Variants of a minibinder against a DUF501 domain-containing protein

This site on a DUF501 domain-containing protein from Thermotogaceae poses a problem of mixed chemistry. Nonpolar side chains, which favor burial, lie among lysines and arginines, whose charges are costly to remove from water. The binder is a helical miniprotein of 79 residues. Every binding effect described here, like every structure, is predicted by computation rather than measured.

Target sequence: MEGVLFEDVLIIERQIGRKPLGVRRVVLRCEHNFPVVIENECEIDGKPFPTLFWLVCPKLCREISRLEQLGWISRFEKIINEDPDFERAYIDAHLQVRELRDKVVRNEGARQILSRLGTGGIRNLRTVKCLHLHVADRLAGVKNPVGEMVLQMIDRPFCEGDRILCRELRA

Starting binder sequence: QSYYSEESIRKVQNVLKKFGAGPDMQVFGDFIFGLFDDADEYLESFFEFVEETGVEVTKKNAFKRLLQFLEWLDEKEAQ

In silico complex, binder last:
Amino acid sequence: MEGVLFEDVLIIERQIGRKPLGVRRVVLRCEHNFPVVIENECEIDGKPFPTLFWLVCPKLCREISRLEQLGWISRFEKIINEDPDFERAYIDAHLQVRELRDKVVRNEGARQILSRLGTGGIRNLRTVKCLHLHVADRLAGVKNPVGEMVLQMIDRPFCEGDRILCRELRA
Amino acid sequence: QSYYSEESIRKVQNVLKKFGAGPDMQVFGDFIFGLFDDADEYLESFFEFVEETGVEVTKKNAFKRLLQFLEWLDEKEAQ
Repeated sequence: MEGVLFEDVLIIERQIGRKPLGVRRVVLRCEHNFPVVIENECEIDGKPFPTLFWLVCPKLCREISRLEQLGWISRFEKIINEDPDFERAYIDAHLQVRELRDKVVRNEGARQILSRLGTGGIRNLRTVKCLHLHVADRLAGVKNPVGEMVLQMIDRPFCEGDRILCRELRA
Repeated sequence: QSYYSEESIRKVQNVLKKFGAGPDMQVFGDFIFGLFDDADEYLESFFEFVEETGVEVTKKNAFKRLLQFLEWLDEKEAQ
């Protein structure tokens, strides 16, 4: 089991603007060695927390927020409702996260609650909630068709050249 | 992400005050806050569930009541 570095926790806190709940590991780093996706604790003091994978890269978060402002959450919900193959893949992605999350939760009560929820606590599996969630899942290896399409829509998802946003987050 | 904002916390506290929630219900509010982005709306629905069913909510039965609440919501939405 790989631990998380102390330096990573400090950088993640600065990336998201608050203390993280509980970082289990850094799942993905950009080419400049900064965290992009983290795996979170899904149980703290016996309380369930539904979001296993969390997107922390500020550049990618900004690009995704722009797509949300352009109405893409509703557009993906329309695709889910109208395309049975897309819907099937989307529901399977929820079930994949549910299975992965089940393995990291020890409290049986918390497990029972979380087993009724999709990724990020989504209860109605035909809804999207936010795009950041699905991109984090996809980058973590979940076959999430929403996350896949969002990533294809972003021309430059990561920092290039000498504009490395997270460089100033190191102390 | 909005789960941990001061605004989200205040919304949940406002619902707890609105329904006169005691210490046991405060613990339940913490569970809902951790689970859902729109925690204030879910908490209002939880108070409706408690009123309809008359169930007692305690610290020890919080998981059982959460499971019952989620099932109740599914039944309501299926009608």

Initially, the binder's N-terminal loop lies against target Arg18, Leu21 and Trp54. Its helix 2 meets target Lys47, Pro48 and Ile113, while helix 4 runs along the target from Asn107 to Arg123.

1. The mutation L66F, in binder helix 4, is expected to reduce affinity relative to the start. Both leucine and phenylalanine rest against target Ile113, but binder Phe63 now loses target Pro48, and binder Leu70 loses Ile113. The larger ring may crowd its neighbors. The start remains the best design so far.

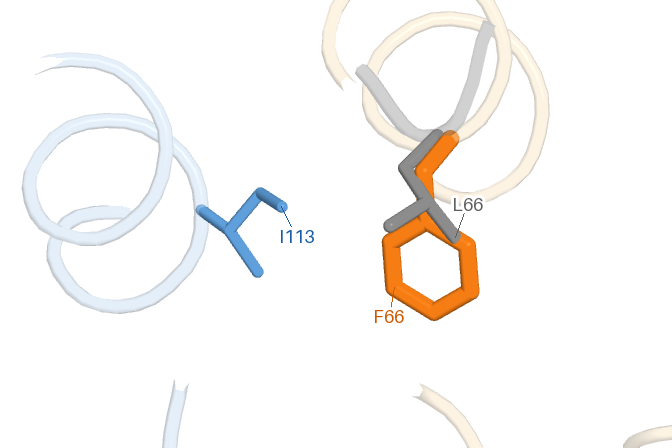
L66F beside target Ile113, with the old side chain in gray, the new one in orange and the target in blue. These views use one predicted model apiece and draw its polar contacts as dashes; a bond that most other predictions lack is treated as absent in the text.

2. This design combines F63V, L66F and E71D in helix 4, and the predicted effect is positive. Binder Glu71 only grazes target Arg116, whereas the shorter Asp71 forms a salt bridge with it. Val63 keeps target Gly109 and Ile113 but gives up Pro48, Asn107 and Ala110, and Phe66 stays on Ile113. Binder Phe31 trades target Lys47 for Ile113. The new charge pair may help, and valine may make room for Phe66, but the contributions cannot be separated. All three mutations are carried forward.

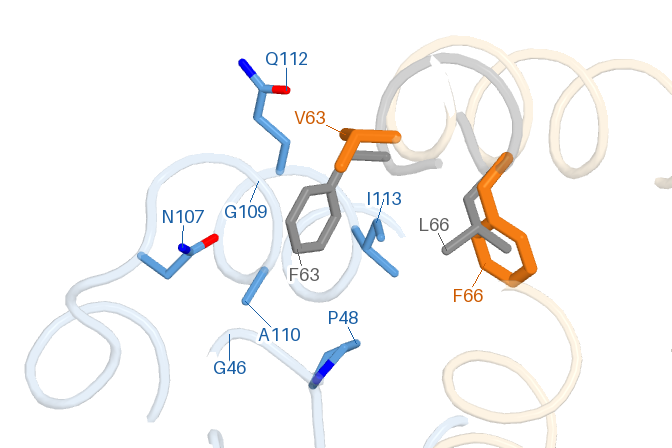
F63V and L66F, with target residues including Pro48, Gly109 and Ile113.

3. F19H, in helix 1, is expected to enhance affinity. Neither phenylalanine nor the more polar histidine touches the target consistently, so the contacts do not explain the result. His19 joins the best design so far.

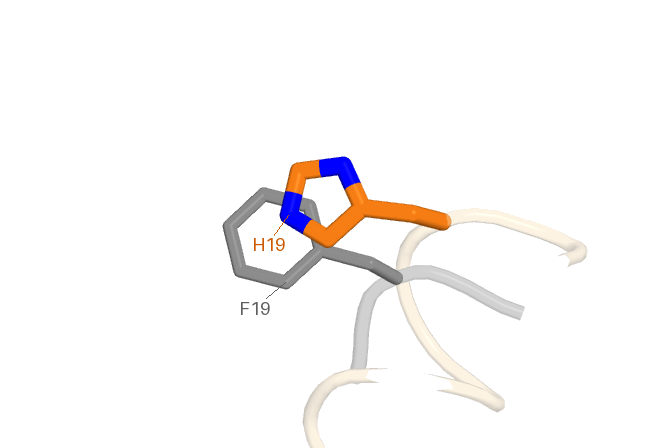
F19H, with no target residue near enough to be drawn.

4. For Y3G, in the N-terminal loop, the predicted effect is negative. Binder Tyr3 lies against target Leu21, while glycine finds no lasting partner. Removing the ring takes away nonpolar surface and probably makes the loop more flexible. Tyr3 is retained.

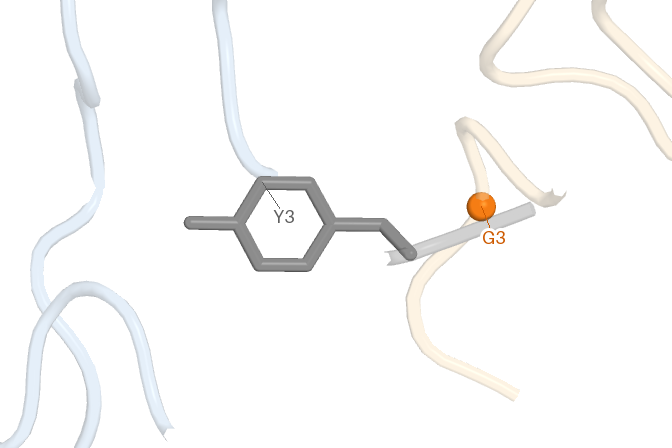
Y3G, with the old binder overlaid on the new pose and no target residue close enough to show.

5. D30N, in helix 2, has a strongly negative predicted effect. Binder Asp30 forms a salt bridge with target Lys47; asparagine, similar in size but neutral, holds no steady contact. The binder also shifts, with its Phe31 and Leu35 leaving target Ile113. This suggests that the charge pair helps position helix 2, and Asp30 stays.

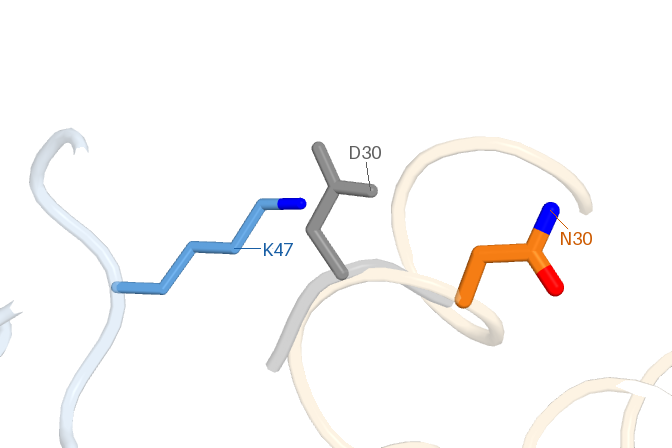
D30N beside target Lys47.

6. L70G, in helix 4, is expected to reduce affinity greatly. Binder Leu70 leans on target Arg116, which glycine scarcely reaches. Arginine's hydrocarbon stem is a suitable partner for leucine, and glycine tends to destabilize helices, so both packing and folding may suffer. The mutation is dropped.

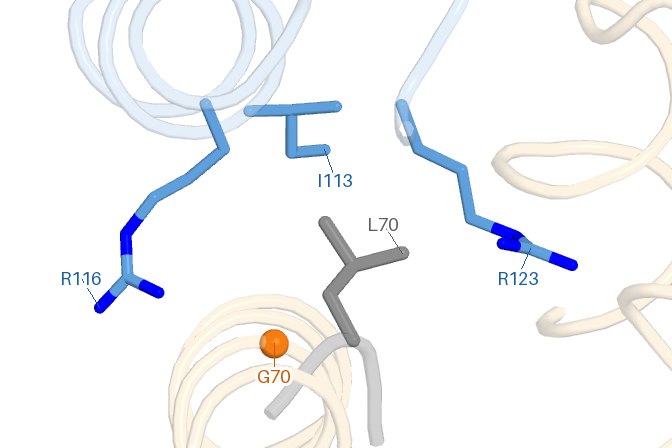
L70G among target Ile113, Arg116 and Arg123.

7. With Y4V, in the N-terminal loop, the predicted effect is negative. Binder Tyr4 sits against target Phe49, but valine only brushes it. The short, branched side chain seems a poor substitute for contact between aromatic rings, and Tyr4 is kept.

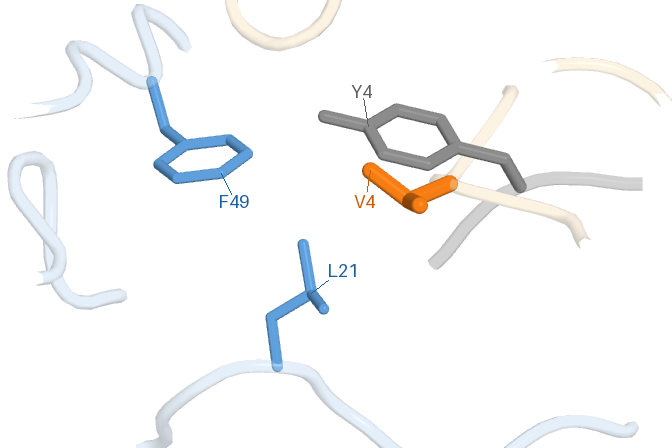
Y4V with target Leu21 and Phe49.

8. Y3I, in the same loop, is expected to leave affinity about unchanged. Isoleucine lacks tyrosine's contact with target Leu21 and only skims Arg18. Since glycine also loses Leu21 but fares worse, side-chain bulk or loop stiffness may matter more here than that particular contact. The best design so far keeps Tyr3.

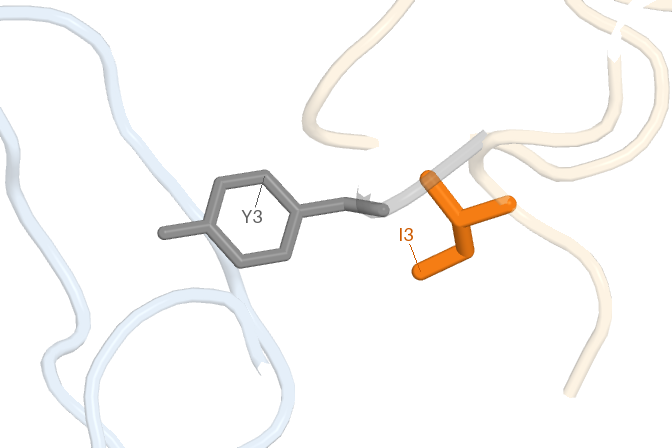
Y3I, with the old binder superimposed on the new pose and no target residue within drawing range.

9. Y3E in the N-terminal loop accompanies D74T and E77M in helix 4, and the predicted effect is strongly negative. Binder Asp74 and Glu77 each form a salt bridge with target Arg123, which their neutral replacements hardly touch. Glu3 loses target Leu21, and the bridge from binder Asp30 to target Lys47 also disappears. Lost charge pairing is a plausible cause, though this design isolates no single mutation. None is adopted.

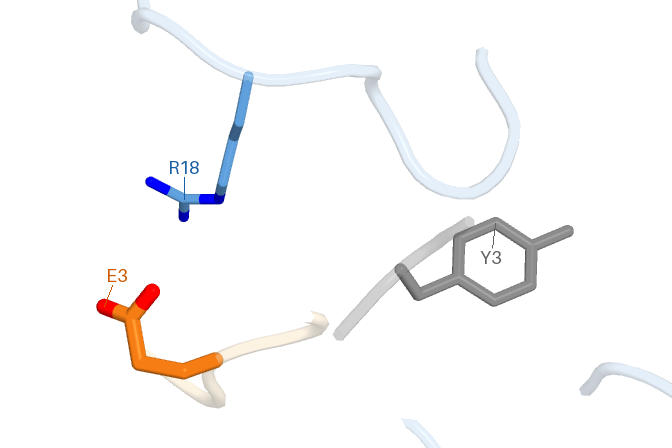
Y3E near target Arg18, with the old binder overlaid on the new pose.

10. D71R, in helix 4, is expected to reduce affinity sharply. The salt bridge from binder Asp71 to target Arg116 gives way to two positive charges close together. Attraction probably turns into repulsion, and Asp71 remains.

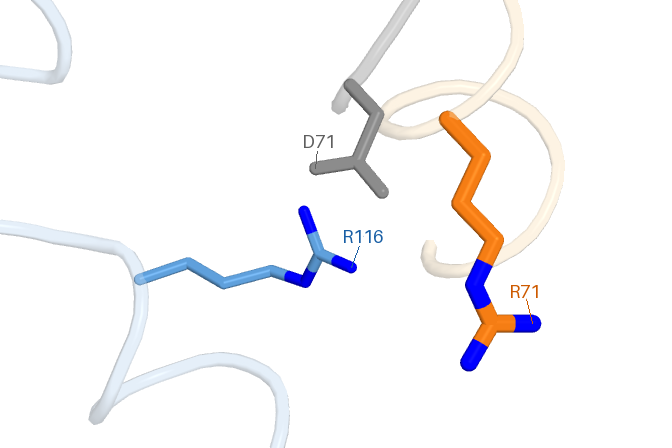
D71R beside target Arg116.

11. The predicted effect of L67W, in helix 4, is strongly negative. Binder Leu67 nestles against target Gln112, Ile113 and Arg116. Tryptophan keeps Gln112 and Arg116 and adds a hydrogen bond to the Gln112 backbone, but loses Ile113. The new bond apparently cannot compensate for a poorer nonpolar fit. Leu67 is retained.

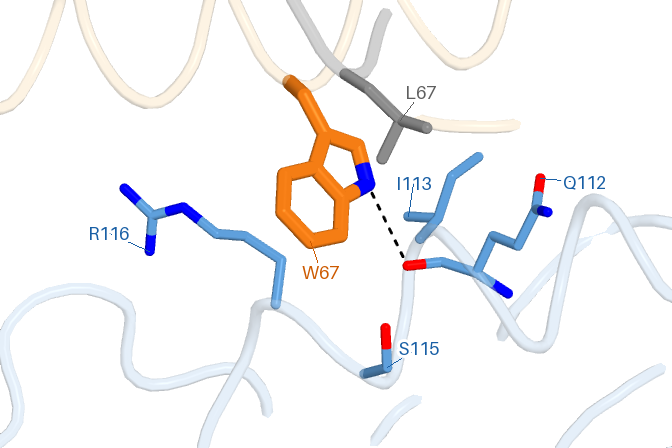
L67W with target Gln112, Ile113, Ser115 and Arg116.

12. G34R, in helix 2, is expected to reduce affinity. Binder Gly34 lightly touches target Pro48, Phe49 and Pro50. Arginine makes fuller contact, with target Lys47 and Phe49, but brings its positive charge near that lysine. Repulsion may outweigh the added packing, and Gly34 stays.

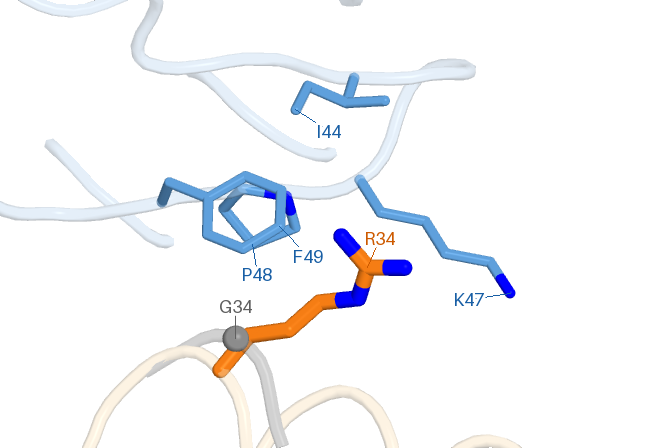
G34R with target Ile44, Lys47, Pro48 and Phe49.

13. For D74M, in helix 4, the predicted effect is strongly negative. Binder Asp74 pairs with target Arg123, whereas uncharged methionine makes only marginal contact. This single mutation suggests that the salt bridge matters even with binder Glu77 still present. The best design so far is unchanged.

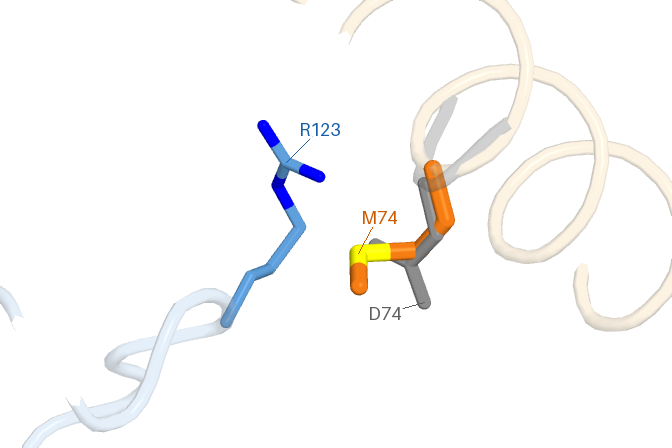
D74M beside target Arg123.

14. Together, Y4M in the N-terminal loop, G34Y in helix 2 and L67I in helix 4 are expected to reduce affinity. Met4 loses target Phe49, and Ile67 keeps target Gln112 and Arg116 but loses Ile113. Tyr34 reaches target Ile44 and Lys47, beyond glycine's range. The losses echo designs 7 and 11, although the cost cannot be assigned to one mutation. All three are set aside.

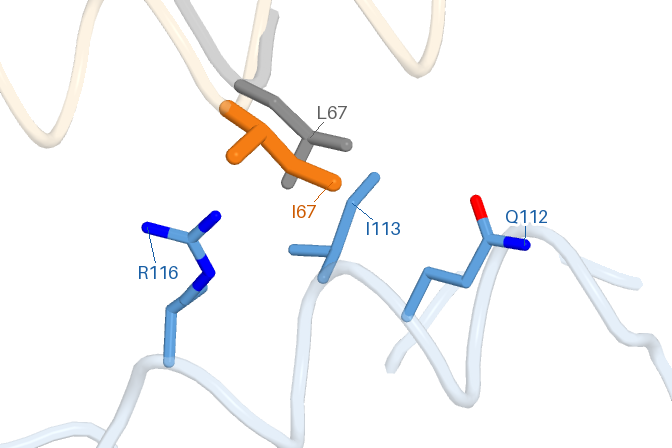
L67I with target Gln112, Ile113 and Arg116.

15. F33A, in helix 2, has a positive predicted effect. Neither residue makes sustained contact with the target. Elsewhere, binder Tyr3 gains target Thr51, binder Leu35 leaves target Ile113, and binder Asp37 loses its salt bridge to target Lys129. These changes offer no clear explanation, so the benefit may be indirect. Ala33 is carried forward.

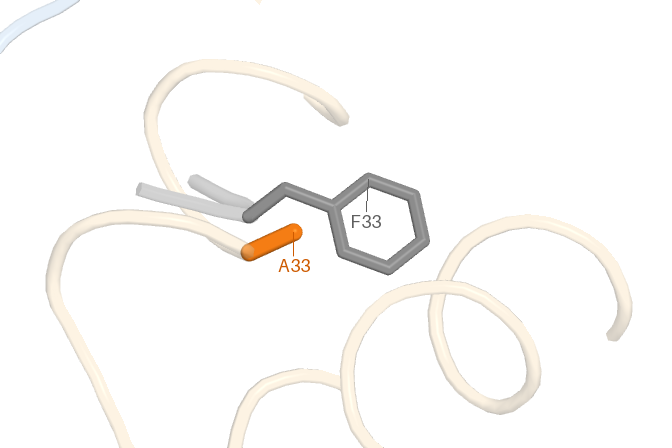
F33A, with no target residue close enough to appear.

Design 15 is the best overall. It carries F19H, F33A, F63V, L66F and E71D, which together are expected to enhance affinity greatly over the start, and its interface is predicted with confidence.

Final binder sequence: QSYYSEESIRKVQNVLKKHGAGPDMQVFGDFIAGLFDDADEYLESFFEFVEETGVEVTKKNAVKRFLQFLDWLDEKEAQ

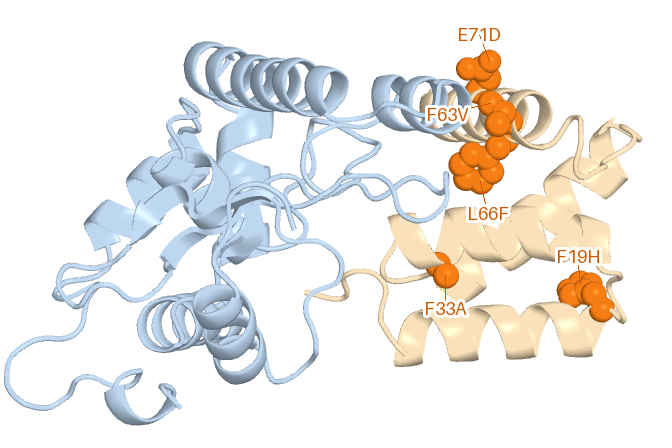
The final complex, with the target in pale blue, the binder in pale orange and side chains that differ from the start as orange spheres.

The predictions favor acidic side chains facing the target's positive charges: binder Asp30 at Lys47, Asp71 at Arg116, Asp74 at Arg116 and Arg123, and Glu77 at Arg123. They also favor closely fitted nonpolar groups, notably Leu67 against target Gln112 and Ile113, Leu70 against Arg116, and aromatic Tyr4 against Phe49. Binder Phe31, Leu35, Phe36 and Phe66 complete the modelled packing over target Pro48, Ile113 and Leu117, although Phe66 is favored only as part of the combination with Val63 and Asp71. Binder position 3 accepts tyrosine or isoleucine, and away from the interface His19 and Ala33 are preferred to phenylalanine. The predictions argue against neutralizing the acids at binder positions 30 and 74, placing arginine near target Lys47 or Arg116, exchanging binder Leu67 for tryptophan, and trimming binder positions 3 or 70 to glycine.